Side-chain substitutions in a nanobody directed at a bacterial ABC transporter ATPase component

The starting design is a 124-residue nanobody that sets its three CDR loops and part of its framework against a largely helical target, the ATPase component of a bacterial ABC transporter, or possibly one domain of it. Every structure and binding outcome described here comes from computational prediction, and none has been measured.

Target sequence: MGGYHDARGQQAQSLATKQSKVKSEADVAVTKAETVKRGSNKLSYNLQRELEGLPQRLEELEASLESLQAQVADASFFSQPHDHTQKVLADMAQAEQALEEAFERWEYLEALKNGA

Starting nanobody sequence: QVQLVESGGGLVQAGGSLTLSCVASGRTSSIILTGWFRQAPGKEREFVAAILLSYSITNYADSVKGRFTISRDDAKNTVYLQMNSLKPEETAVYYCAAIVASSSGSGVKFNDYWGQGTQVTVSS

The predicted pose of the binder on its target:
Amino acid sequence: MGGYHDARGQQAQSLATKQSKVKSEADVAVTKAETVKRGSNKLSYNLQRELEGLPQRLEELEASLESLQAQVADASFFSQPHDHTQKVLADMAQAEQALEEAFERWEYLEALKNGA
Amino acid sequence: QVQLVESGGGLVQAGGSLTLSCVASGRTSSIILTGWFRQAPGKEREFVAAILLSYSITNYADSVKGRFTISRDDAKNTVYLQMNSLKPEETAVYYCAAIVASSSGSGVKFNDYWGQGTQVTVSS
């Protein structure tokens, strides 16, 4: 199994950990923003705007992923036409990838903002 | 590529319990969802329960919520259906089904696999 990726175990566990961490860190970030409003930001204007948009983007991706997961687990999924089930599964994989990328981008920008 | 074998069916009195097992073999690490379906004589196959294995997300038909529980044992490549408070109208052949992901050079494809079924008979 050296070259094969265990999609059931490794990717899902990593993504689930990132989803839980994102929710926890969003709560902390809101608290920090209320406490330290002033001028500790080392980001350019464009990067600051991107960072400010990422929490909403992460929430939107999480909601989309949850909706797709519910469809896959739903009563009608196995009776849908093959093209439809393939599209739903592909959309779920794309949402998983987008969420992982957005989370990594968010971590990068937070680190850059704090001088890392 | 994936084979599914159900077991645990049998005859049970109304109000009784049974545990069904679905043992997967082959490329089991590529299974993303396992579900249970049932088909009574003269009726169409109907959904009972499913688990999206990556997230342990479960879904149940309304008629079985609170009485049936789907669960898994990854070490045994087995998904279980615990059926409590069984009713005579739940007499059916119960099928395990799985969705399996596979990678090809051009992308990811998903295939359905079905077991042969196990008979559950609930006597009144």

Residues are numbered sequentially along each chain, without an antibody numbering scheme. Nanobody L33, F37, A97, I99, D112 and W114 gather around target F78. In CDR2, L52 meets target Q69 and M92, and N59 hydrogen-bonds to the backbone of target A73. F110 in CDR3 lies against target Q86 and L89, while T28, S29 and L53 to Y55 reach the target's N-terminal stretch. Each mutant is made from, and compared with, the best design so far, called the current lead. All substitutions are in the nanobody.

According to the structural model, L33H with A50I greatly decreases binding. L33 in CDR1 rests against target V72 and F78, and A50 in CDR2 grazes target A73, but the mutant cannot be placed reliably. A polar imidazole may suit this hydrophobic patch poorly, or isoleucine may crowd it. The starting design remains the current lead.

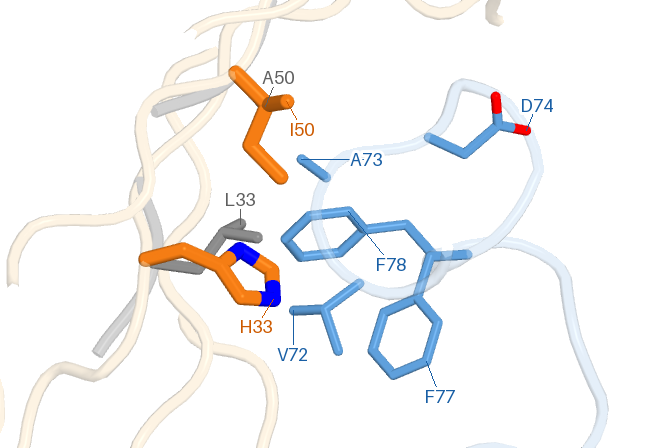
L33H and A50I, overlaid on the earlier pose near target V72, A73 and F78, with old side chains gray, new ones orange and target residues blue. In every panel, a dashed line is a polar contact in that particular model; some don't hold up in repeat predictions, and the text doesn't count them.

Predicted engagement of the target by the S29H and A98M variant wanes. S29 in CDR1 contacts target D6, and A98 in CDR3 brushes target F78. Both replacements add bulk, which may be hard to accommodate, but the mutant's placement is too uncertain to tell. Neither is kept.

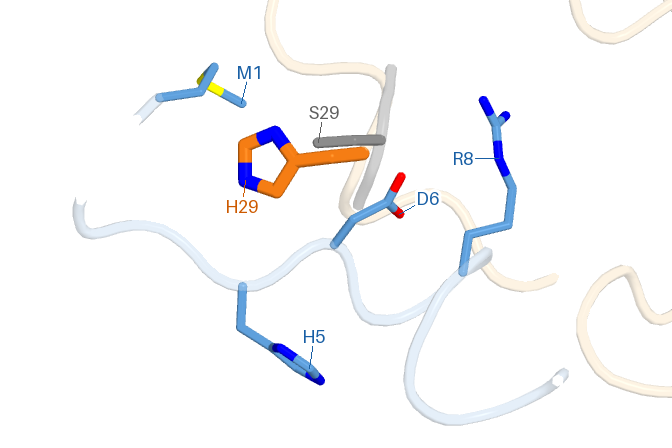
S29H, overlaid on the earlier pose near target H5, D6 and R8.

The consequences of L53H with Y55K are considered next: modelled binding worsens. In CDR2, L53 lies along target R8 and Y55 against target L15 and Q69. No dependable binding mode emerges for the mutant. Lost hydrophobic surface, or a lysine charge near target R8, could be responsible, and the pair is dropped.

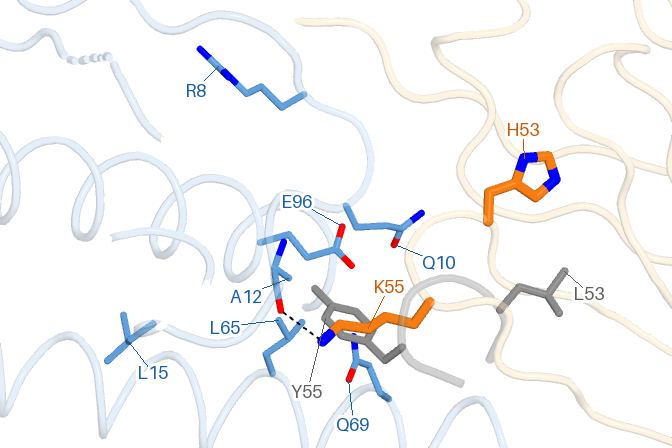
L53H and Y55K with target R8, L15 and Q69.

Predicted affinity for the A50M and S54H variant goes down. These small CDR2 residues sit by target A73 and A12, respectively, and their larger replacements leave the nanobody's position unresolved. A second setback involving position 50 hints at limited room there, although neither mutant isolates it. The current lead stands.

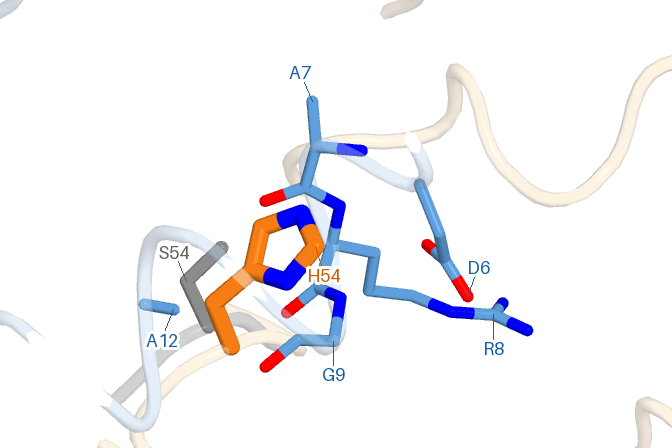
S54H, overlaid on the earlier pose near target R8, G9 and A12.

In the structural model, Y55L with I99F leaves binding essentially unaffected. The nanobody adopts another orientation, in which L55 only skims target A16, Q19 and Q69, and F99 in CDR3 lacks the contacts that I99 makes with target F77 and F78. These local losses do not explain the even outcome. Neither substitution is carried forward.

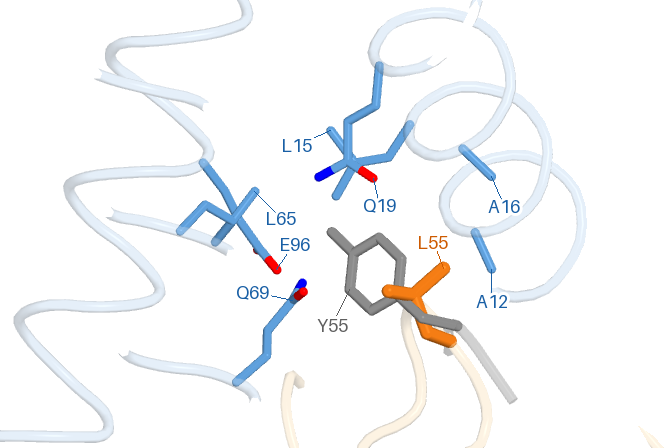
Y55L with target L15, A16, Q19 and Q69.

Computed engagement of the target by the S54R and V108L variant intensifies. Where S54 touches target A12, the long, positively charged R54 forms a salt bridge with target E96. L108 in CDR3 just reaches target A93, whereas V108 has no lasting contact. As the nanobody resettles, I57, I99 and F110 gain contacts with target A73, L89 and A90, respectively, while A97 and D112 leave target F78. Charge pairing is a plausible source of the gain, though leucine may contribute. This mutant becomes the current lead.

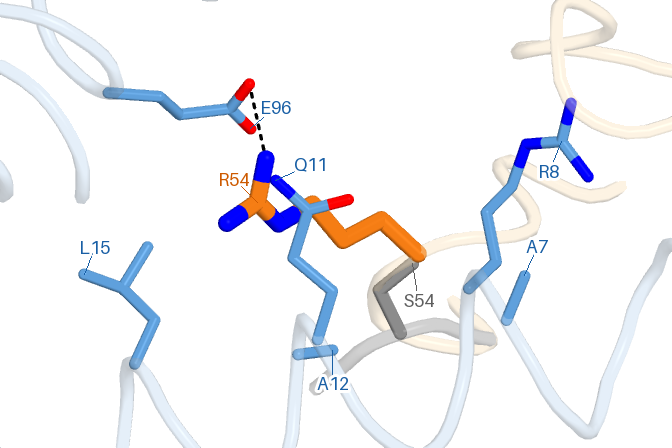
S54R with target A12, L15 and E96.

For R54S combined with S103L, predicted binding worsens. Serine gives up the salt bridge to target E96 for a faint touch on target A12, and the nanobody moves. Position 103 in CDR3 makes no consistent contact as either residue, so the lost charge pair is the likelier cause. The current lead is retained.

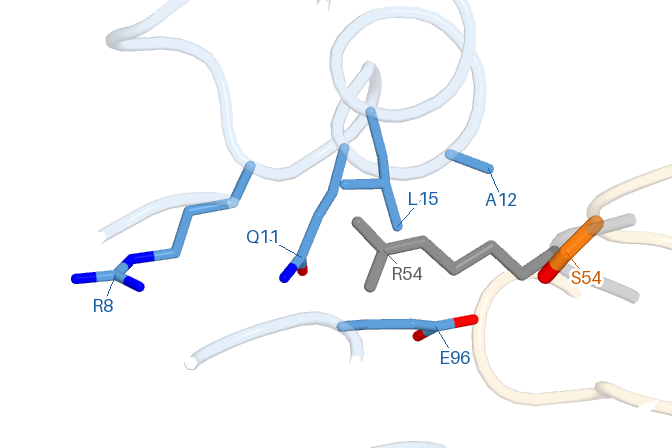
R54S with target A12 and E96.

Predicted affinity for the S30T and T34S variant stays about the same. These CDR1 substitutions add and remove a methyl group at positions that hold no persistent contact before or after, which fits the neutral result. They are not adopted.

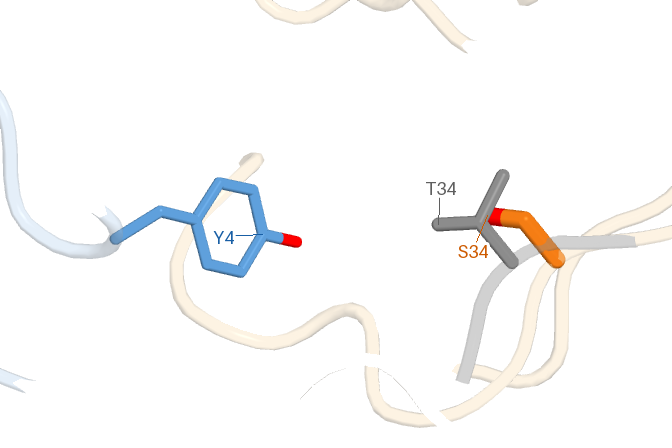
T34S with target Y4.

According to the model, T28P with N59Q sharply decreases binding. T28 in CDR1 no longer engages the target in the current lead, but N59 hydrogen-bonds to the backbone of target V72 and D74 and lies against target A73 and F78. The mutant has no trustworthy placement. Glutamine's extra methylene may carry the amide out of register with that backbone, though proline could also distort CDR1. Both are discarded.

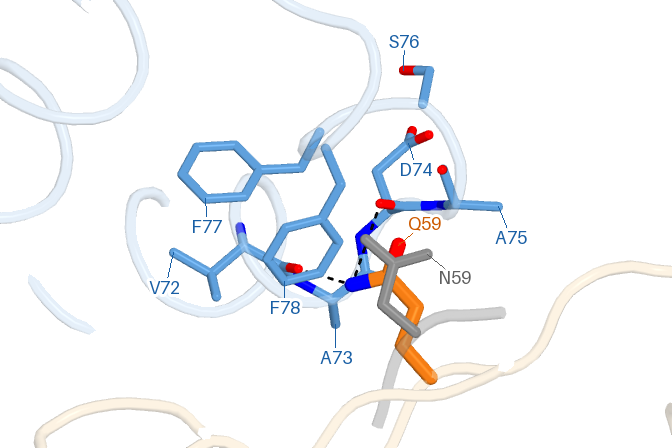
N59Q with target V72, A73, D74 and F78.

Modelled engagement of the target by the I31V and R54S variant weakens. Position 31 in CDR1 stays clear of the interface, while S54 merely grazes target A12 and E96. The nanobody shifts and Y55 picks up target L65, evidently without making up for the missing salt bridge. The same decline with a different accompanying substitution strengthens the case for R54, which stays in the current lead.

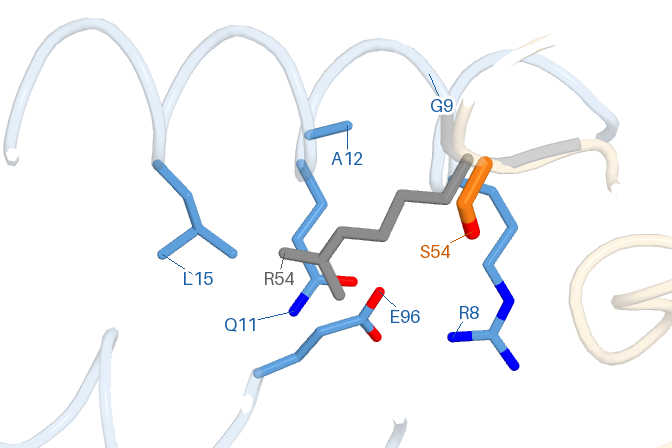
R54S with target R8, A12 and E96.

When T34L is paired with L52W, predicted binding worsens. Position 34 still contributes no regular contact. L52 sits between target V72 and M92, whereas W52 keeps V72 and trades M92 for target L89, with Y55 again meeting target L65. The large indole may displace the nanobody from a site better fitted to leucine, though L34 could act within the fold. The pair is set aside.

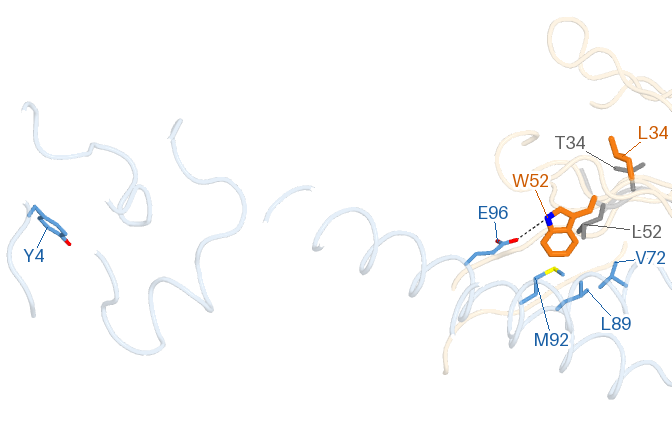
L52W and T34L with target Y4, V72, L89 and M92.

Predicted affinity for the A101Q and D112Y variant goes up. In CDR3, Q101 brushes target A93, which alanine does not reliably reach, and Y112 exchanges the aspartate's glancing contact with target H82 for one with target T85. Y55 gains target L15, and I57 loses target A73. Such light contacts explain little, although removing a negative charge near an acidic target may help. Both substitutions enter the current lead.

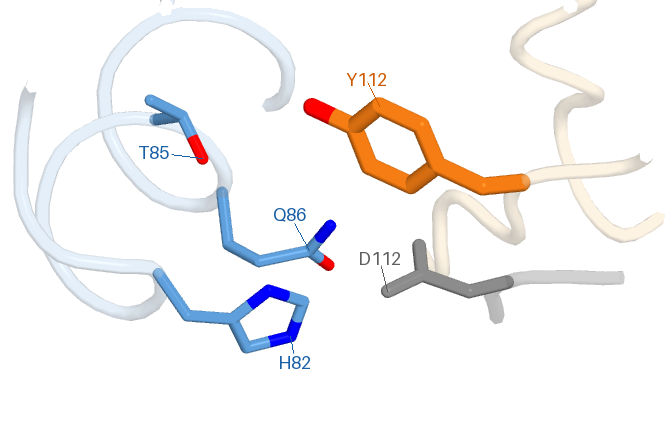
D112Y with target H82, T85 and Q86.

According to the structural model, L33I with I57V increases binding. I33 preserves the contact with target F78, and the shorter V57 in CDR2 rests on target A73 in place of Q69. With a shift of the nanobody, L52 gains target V72, R54 and Y55 leave target L15, and N59 loses a hydrogen bond to the backbone of target A75. The branched aliphatic side chains may seat the nanobody more snugly, but their effects cannot be separated. This is now the current lead.

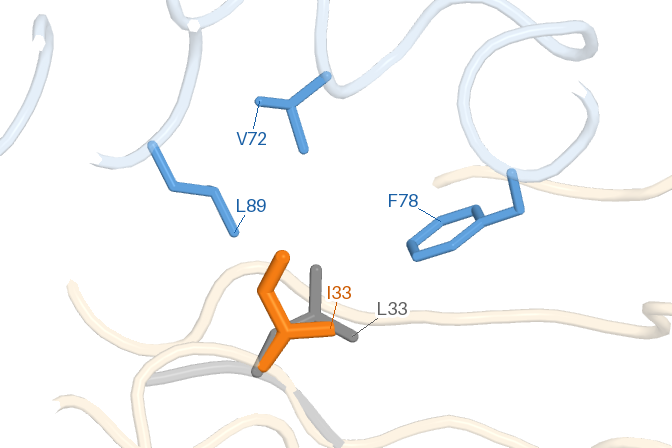
L33I with target V72, F78 and L89.

Predicted engagement of the target by the K109V and N111D variant persists largely unchanged. In CDR3, valine loses the lysine's marginal contact with target Q86, and position 111 remains uninvolved. Charge appears to matter little at these peripheral sites, and neither substitution is retained.

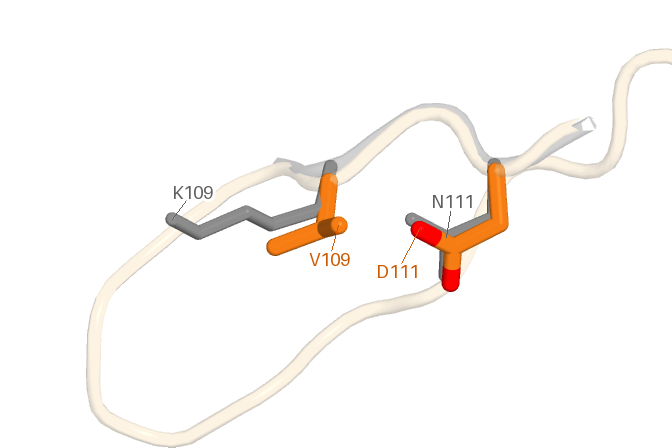
K109V and N111D, with the earlier nanobody overlaid on the new pose and no target residue near enough to draw.

With T58R and S106I, modelled binding holds. Position 58 in CDR2 skims target A73 as either residue, and position 106 in CDR3 finds no stable partner. The added charge and hydrophobic surface apparently go unused, so the current lead is unchanged.

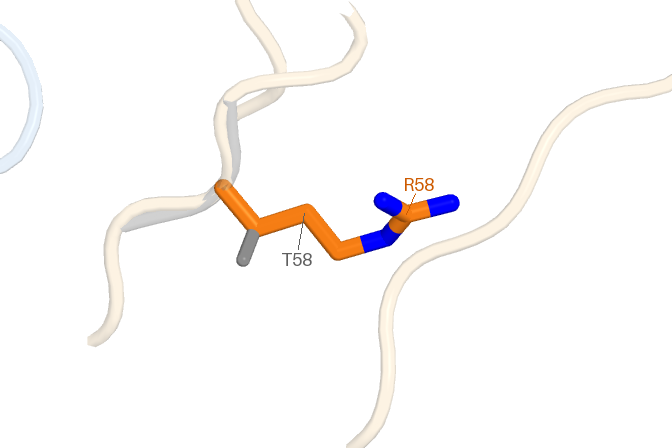
T58R, with no target residue near enough to draw.

Predicted affinity for the A50V and R54Y variant goes down. Y54 abandons the salt bridge with target E96, instead hydrogen-bonding to target R8 and lying along target R8, G9 and A12. V50 meets target A73 where A50 meets target F78. I33 and F47 also leave target F78, for target V72 and A75, and L52 exchanges target M92 for Q69. The new contacts seem a poor return for the lost charge pair and hydrophobic seat, and the mutant is not kept.

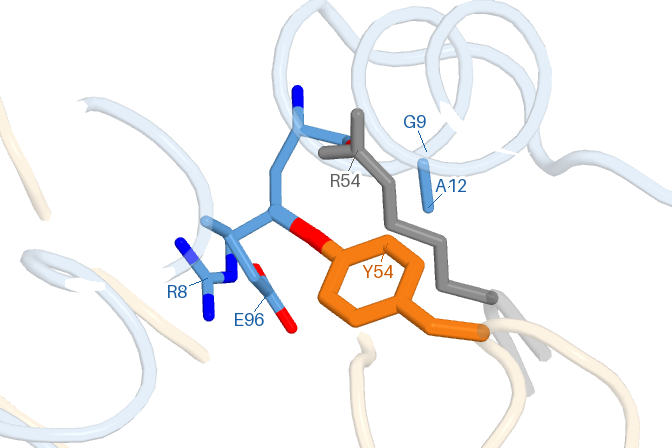
R54Y, with the earlier nanobody overlaid on the new pose, near target R8, G9, A12 and E96.

The best design overall carries L33I, S54R, I57V, A101Q, V108L and D112Y. Its interface is modelled with confidence, and it is predicted to bind far better than the starting design.

Final nanobody sequence: QVQLVESGGGLVQAGGSLTLSCVASGRTSSIIITGWFRQAPGKEREFVAAILLRYSVTNYADSVKGRFTISRDDAKNTVYLQMNSLKPEETAVYYCAAIVQSSSGSGLKFNYYWGQGTQVTVSS

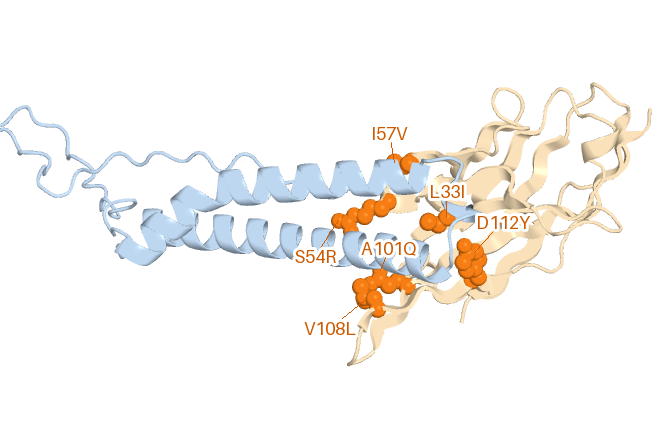
The final complex, with the target pale blue, the nanobody pale orange and the side chains that differ from the start as orange spheres.

The predictions favor a binder that covers the target's hydrophobic patch with modestly sized side chains and anchors it with polar contacts. Nanobody I33, framework F47 and a small A50 surround target F78, L52 spans target V72 and M92, and V57 covers target A73. In CDR3, L108 meets target A90, while F110 lies across target Q86, L89 and A90 and hydrogen-bonds to Q86 through the backbone. The best-supported preference is arginine at position 54 opposite target E96, to which Y55 also hydrogen-bonds, though Y55 appears less essential. The short amide of N59 suits the backbone of target V72 and D74.

Because substitutions come in pairs, the cautions are inferences. The predictions disfavor removing the charge at position 54, enlarging positions 50 or 52, lengthening N59 and placing histidine at position 33. Changes of charge or bulk at peripheral positions 58, 106, 109 and 111 bring little predicted benefit.